# Fitting a helical minibinder to a CARDB domain-containing protein

The starting design is an 82-residue minibinder that lays its first two helices across the strands and neighboring loops of its target, a CARDB domain-containing protein from Calidithermus.

Target sequence, possibly one domain of the full protein: MRKWLWLSLVVTNDFTMTCTPGAFSVPKGGQATLTVTVENLKGQVAKVQLKFESGTVGVDGSPLTQVVEGAGSAQFVISVKSGITDNKPFFYIYGRGMNSENRTSGMPQKDCRVQWSY

Starting design: MSQAERFIATELKYMKKSPPSDSQLAAILKRFERIIKEDPDSTLSDRMLAKVADTLAKVAPNKKAAAEFYRRLVEVARRKAQ

Modelled complex:
Amino acid sequence: MRKWLWLSLVVTNDFTMTCTPGAFSVPKGGQATLTVTVENLKGQVAKVQLKFESGTVGVDGSPLTQVVEGAGSAQFVISVKSGITDNKPFFYIYGRGMNSENRTSGMPQKDCRVQWSY
Amino acid sequence: MSQAERFIATELKYMKKSPPSDSQLAAILKRFERIIKEDPDSTLSDRMLAKVADTLAKVAPNKKAAAEFYRRLVEVARRKAQ
């Protein structure tokens, strides 16, 4: 009884992460902005560390890392070299939850995989 | 399904639609290594490893790069079993 009641009070750590626009592309030699929205924070999640990770040579993003404190949005500028050779480039945005002390133990992770065609 | 398995399953779907370049394989492996490092309980089943091997055999344009990717993927996935 006591263990069951104690366990029923535990709140799961979670958040949602959305990358916009859904139909995203960058012209060769150009750049475009991707917006990442963090919301529905649950449990001990106080902030979300966001990271850009390229999946394709010639695709870059800036900044490489940033933090959203609480619910909010952040932007990445994605640029593509004119000499890119892959015709279906992709990258990731990776989000890792943190508590108020920047600890990641027991925290959820989310990602967006963004791909387009030339 | 674990985070590692969900990630790999998603990448396999994309590989079937668009054969990966060598650099794209390297990027996928790097992210898999990060997922395993950040979630020590995450792993790949033998069934998923077999699906990776089958998919790479069918779609990878560079068989040497695909073999290296697979060897490294297995090494990372099984590091916790020892």

From binder helix 1, Phe7 and Glu11 meet target Tyr92, while Glu11 and Tyr14 engage target Arg113. From helix 2, Gln24 and Ile28 rest against target Phe90, Ala27 covers target Gly55, and Arg31 and Arg34 form salt bridges with target Glu53.

Every structure and outcome here is computed by a prediction model, not measured in an assay. Each step makes one replacement in the incumbent, the best design so far, and is judged against it.

## Where helices 1 and 2 begin

In what direction, if any, would p.Gln3Ser move binding to the target?

Result: No direction; predicted binding stays about level. Binder Gln3 only grazes target Gln109, and the shorter serine makes no lasting contact, so there seems little to lose. The starting design remains the incumbent.

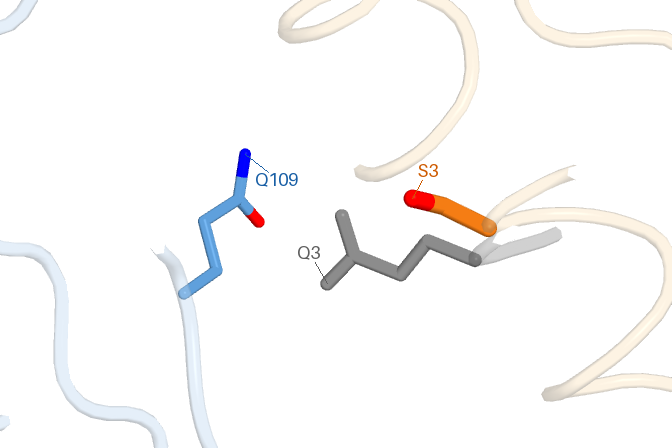
Close-up of p.Gln3Ser near target Gln109, with the old side chain gray, the new one orange and target residues blue. Throughout, dashed lines are the polar contacts of just the one model drawn; only those that persist from model to model count as bonds in the text.

Does p.Gln3Glu push the binder's affinity up or down?

Result: Down, the model predicts. Glutamate brushes target Gln109 much as glutamine does, so the contacts do not explain the drop. Since serine is tolerated, the new negative charge may be the trouble, perhaps because target Asp111 is nearby. The binder keeps Gln3.

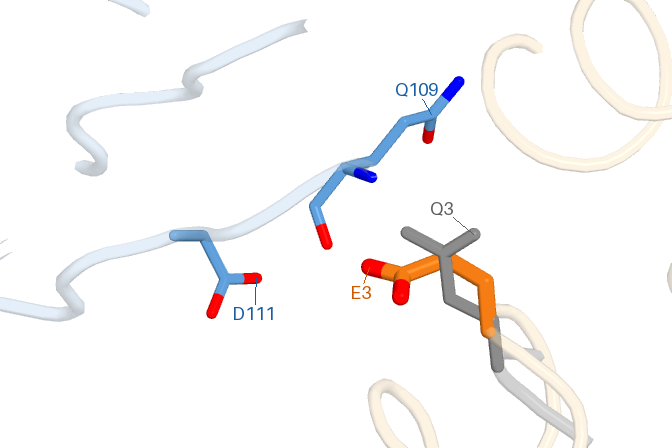
The p.Gln3Glu replacement with target Gln109 and Asp111.

Is p.Ser23Trp an upgrade?

Result: No, a large predicted downgrade. Binder Ser23 sits against target Val57, but with tryptophan the model finds no convincing way to seat the binder. The bulky indole ring plausibly needs more room than this spot offers, so serine stays.

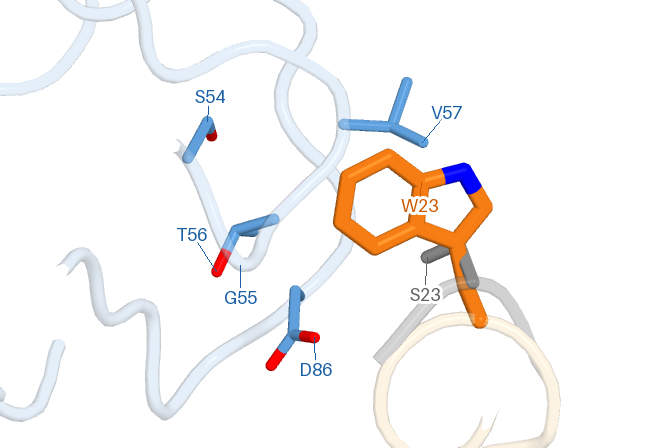
The p.Ser23Trp replacement near target Gly55, Thr56, Val57 and Asp86.

## Facing the target's loops

What does p.Pro40Glu do to the strength of the complex?

Result: Strengthens it, by prediction. Pro40, in the binder loop after helix 2, has no persistent target contact, and glutamate only just reaches target Ser105. More happens elsewhere: binder Gln3 gains a hydrogen bond to the backbone of target Gln109, binder Phe7 trades target Tyr92 for Gln109 and Lys110, and binder Arg31 leaves target Tyr94. Proline restricts the backbone, so removing it may let the binder settle differently. This variant becomes the incumbent.

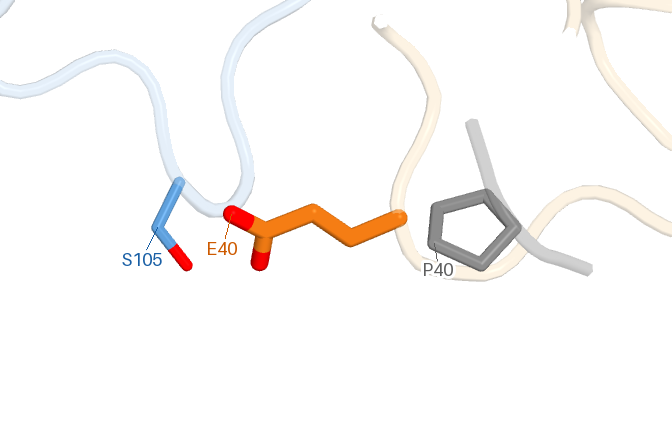
The p.Pro40Glu replacement beside target Ser105.

Which way, if any, would p.Gln24Glu move binding?

Result: Sharply downward in the prediction. Binder Gln24 hydrogen-bonds to target Thr56 and the backbone of Lys88, while lying against Asp86 and Phe90. Glutamate keeps the Thr56 and Phe90 contacts but loses the backbone bond, and binder Glu38 loses a hydrogen bond to target Tyr94. The likely cost is exchanging an amide, which can donate hydrogen bonds, for a negative charge beside target Asp86. Glutamine stays.

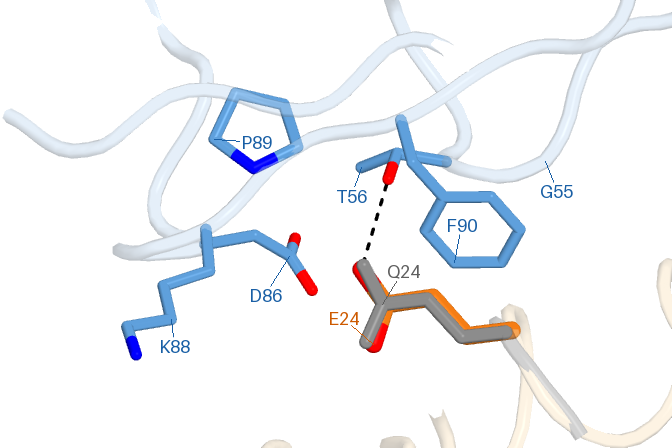
The p.Gln24Glu replacement among target Thr56, Asp86, Lys88 and Phe90.

## The strands around target Tyr92

Would you expect p.Arg31His to push affinity up or down?

Result: Up, as modelled. In the incumbent, binder Arg31 leans on target Tyr92 and forms a salt bridge with Asp111. Histidine hydrogen-bonds to both target Glu53 and Asp111 and nestles against Tyr92 and Tyr94. The backbone of binder Ile35 also gains a hydrogen bond to target Gln109, though binder Glu38 loses its bond to target Tyr94. A compact polar ring seems well suited to this mix of acids and aromatics. His31 is carried forward.

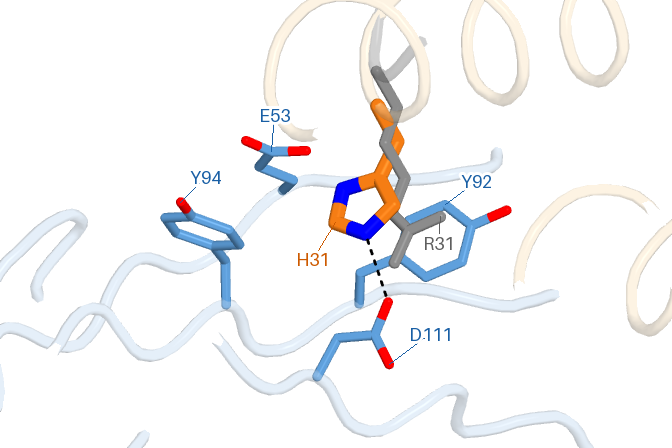
The p.Arg31His replacement with target Glu53, Tyr92, Tyr94 and Asp111.

Is p.Phe7Leu an upgrade?

Result: Yes, a predicted upgrade. Binder Phe7 is back against target Tyr92 in this incumbent, whereas leucine lies along target Gln109 and Lys110. Binder Gln3 shifts its packing from target Gln109 to Pro108. The smaller, branched side chain may fit this strand better than a flat ring does. Leu7 joins the incumbent.

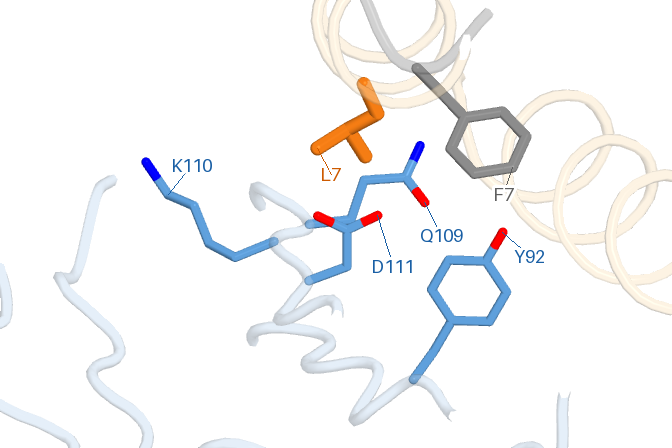
The p.Phe7Leu replacement near target Tyr92, Gln109 and Lys110.

## From the binder's second loop into helix 3

What does p.Asp39Lys do to the strength of the complex?

Result: Weakens it greatly, according to the model. Binder Asp39 skims target Gln109, and lysine forms a hydrogen bond to that residue's backbone. However, binder Gln3 comes off target Pro108, and binder Leu7 off target Gln109 and Lys110. The longer, oppositely charged side chain may unsettle helix 1, costing more than the new bond is worth. Aspartate stays.

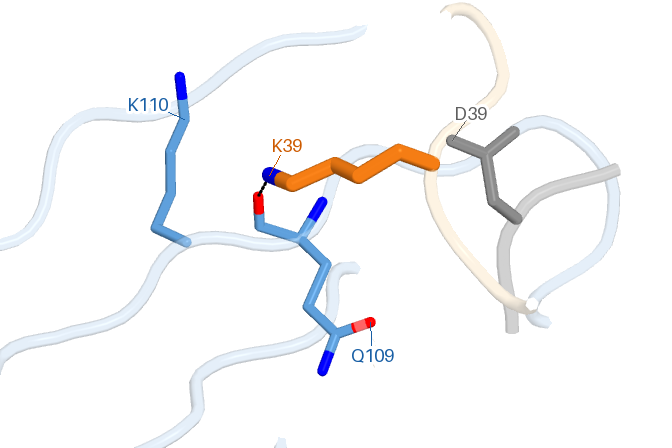
The p.Asp39Lys replacement beside target Gln109 and Lys110.

In what direction, if any, would p.Glu40Ser move binding?

Result: No direction; computed binding hardly moves. Binder Glu40 now hydrogen-bonds to target Ser105 and the backbone of Gly106, while serine merely brushes Gly106. Those bonds appear dispensable, which suggests that the earlier gain here owes more to losing proline than to adding glutamate. The incumbent keeps Glu40.

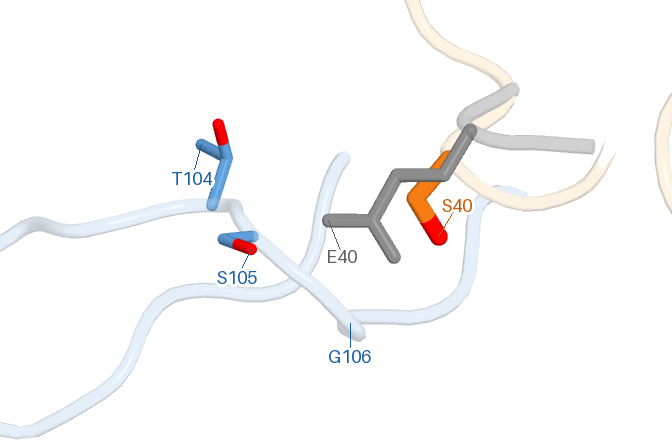
The p.Glu40Ser replacement with target Thr104, Ser105 and Gly106.

Does p.Met48Gly push affinity up or down?

Result: Neither, the prediction suggests. This position in binder helix 3 makes no sustained target contact with either residue. Binder Gln24 loses its packing against target Asp86, at no evident cost. Methionine is retained.

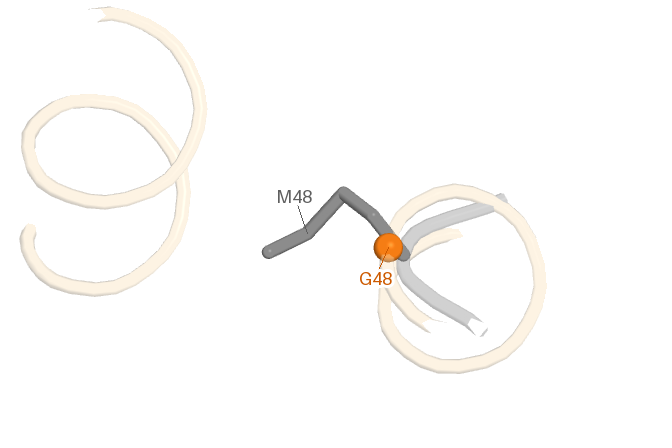
The p.Met48Gly replacement, with no target residue close enough to draw.

## Around target Asp111, and back on helix 3

Is the reversal p.His31Arg an upgrade?

Result: No, a steep downgrade in the model. Binder His31 hydrogen-bonds to target Glu53 and Asp111. Arginine still touches target Tyr92 and pairs with Asp111, but lets go of Glu53. Packing is also lost between binder Leu7 and target Lys110, and between binder Glu38 and target Arg96. Fit seems to matter more here than a full positive charge, and histidine stays.

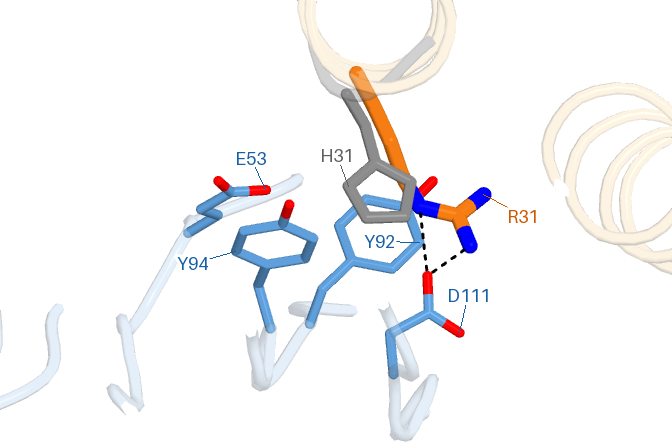
The p.His31Arg replacement among target Glu53, Tyr92, Tyr94 and Asp111.

What does p.Ala53Gly do to the strength of the complex?

Result: Nothing notable is predicted. Neither alanine nor glycine engages the target from this spot in binder helix 3, which probably explains why the methyl group is not missed. The incumbent is unchanged.

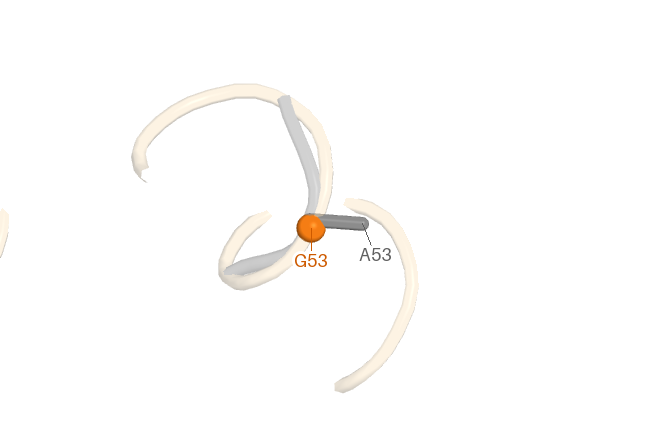
The p.Ala53Gly replacement, with no target residue near enough to show.

Which way, if any, would p.Glu11Tyr move binding?

Result: Far downward, as computed. Binder Glu11 hydrogen-bonds to target Tyr92 and forms a salt bridge with Arg113. Tyrosine still touches both but makes neither polar link, bonding to target Asp111 instead. Elsewhere, binder Ser18 gains a hydrogen bond to target Gln115, and binder Gln24 slips off target Asp86. The new contacts apparently cannot replace a well-placed charge pair. Glutamate stays.

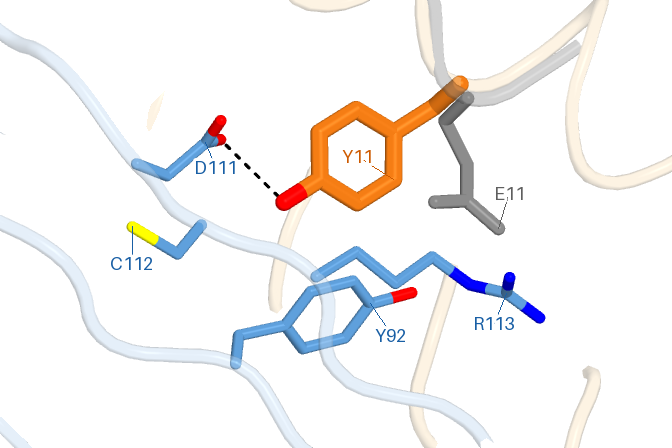
The p.Glu11Tyr replacement with target Tyr92, Asp111 and Arg113.

Would you expect p.His31Asp to push affinity up or down?

Result: Down, by a wide predicted margin. Binder His31 bridges target Glu53 and Asp111, while the aspartate variant cannot be placed reliably, leaving no new contacts to inspect. Repulsion from those target acids is a reasonable guess. The incumbent keeps histidine.

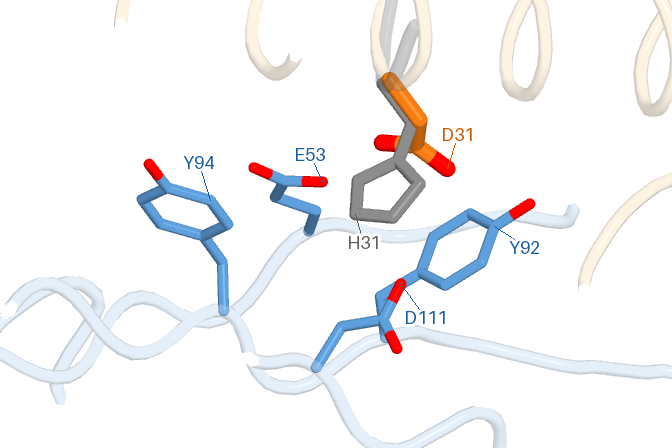
The p.His31Asp variant laid onto the incumbent's pose, near target Glu53, Tyr92, Tyr94 and Asp111.

## Helix 2 and the loop before it

Is p.Glu38Asp an upgrade?

Result: No, more of a predicted sidegrade. Binder Glu38 holds target Arg96 through a salt bridge, packing and a hydrogen bond from its own backbone. Aspartate preserves these and adds a hydrogen bond to target Tyr94, while binder Leu7 loses touch with target Lys110. Either acid seems to serve, and glutamate remains.

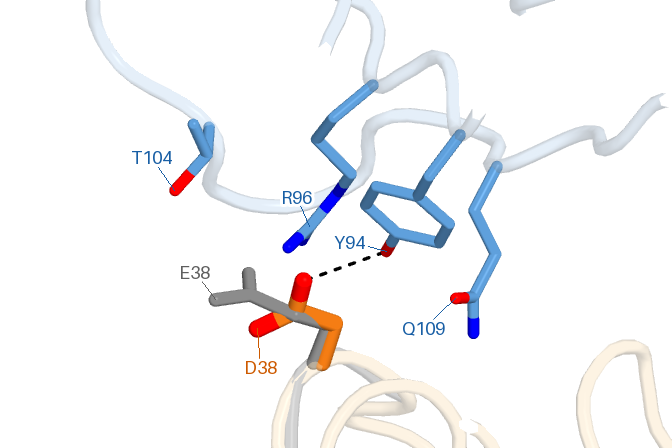
The p.Glu38Asp replacement with target Tyr94, Arg96, Thr104 and Gln109.

What does p.Ser18Thr do to the strength of the complex?

Result: Nothing notable in the model. Binder Ser18 lightly touches target Lys88 and Gln115. Threonine, with its extra methyl group, rests more firmly on Lys88, but that contact appears to add little. Serine stays.

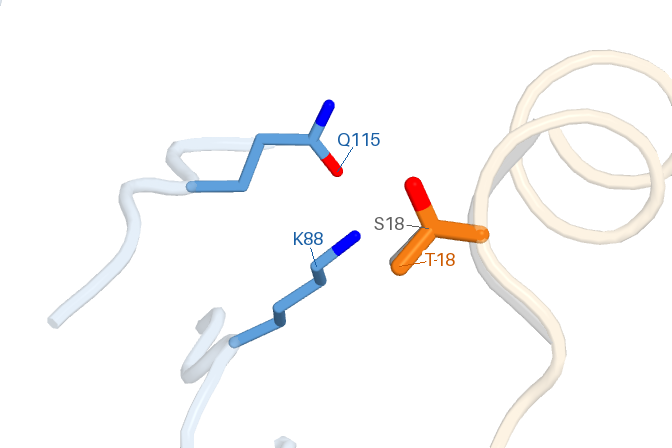
The p.Ser18Thr replacement near target Lys88 and Gln115.

In what direction, if any, would p.Ala27Leu move binding?

Result: Downward, by prediction. Binder Ala27 sits on target Gly55, and leucine also reaches target Glu53, Ser54, Phe90 and Tyr92. More contact need not mean a better fit: alanine against glycine allows a close approach, which leucine may obstruct. Alanine is retained.

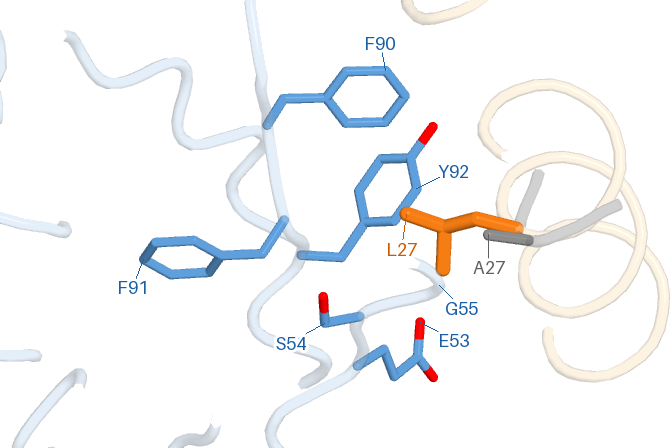
The p.Ala27Leu replacement among target Glu53, Ser54, Gly55, Phe90 and Tyr92.

## The whole interface

The best design overall carries p.Pro40Glu, p.Arg31His and p.Phe7Leu. It is predicted to bind far better than the starting design, with a confidently modelled interface.

Final design: MSQAERLIATELKYMKKSPPSDSQLAAILKHFERIIKEDEDSTLSDRMLAKVADTLAKVAPNKKAAAEFYRRLVEVARRKAQ

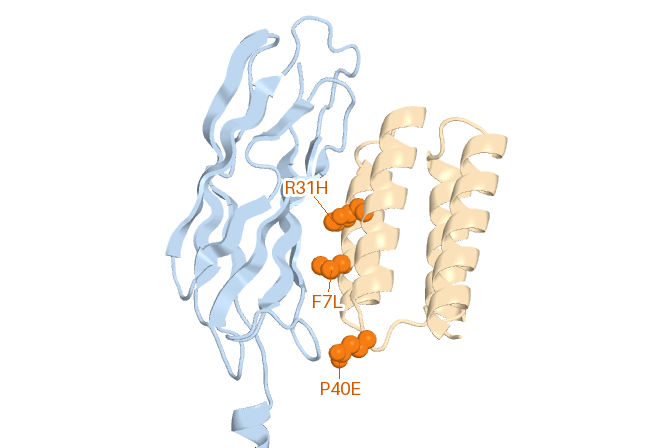
The whole final complex, with the target pale blue, the binder pale orange and side chains that differ from the start as orange spheres.

What does this target want from a binder? The predictions favor closely matched polar side chains at the heart of the interface: an acid at binder position 11 for target Arg113 and Tyr92, an amide at 24 for target Thr56 and the Lys88 backbone, and histidine at 31 between target Glu53 and Asp111.

Around these, they favor leucine over phenylalanine at binder position 7, small residues at 23 and 27, either acid at 38 for target Arg96, and glutamate or serine over proline at 40. Binder Tyr14, Ser21, Ile28, Arg34 and Ile35 also contact the target, though no step tests them.

They disfavor bulk at binder positions 23 and 27, an acid at 3, 24 or 31, arginine at 31, tyrosine at 11 and lysine at 39. On this surface, the predictions tend to reward matching size and charge more than simply adding contacts.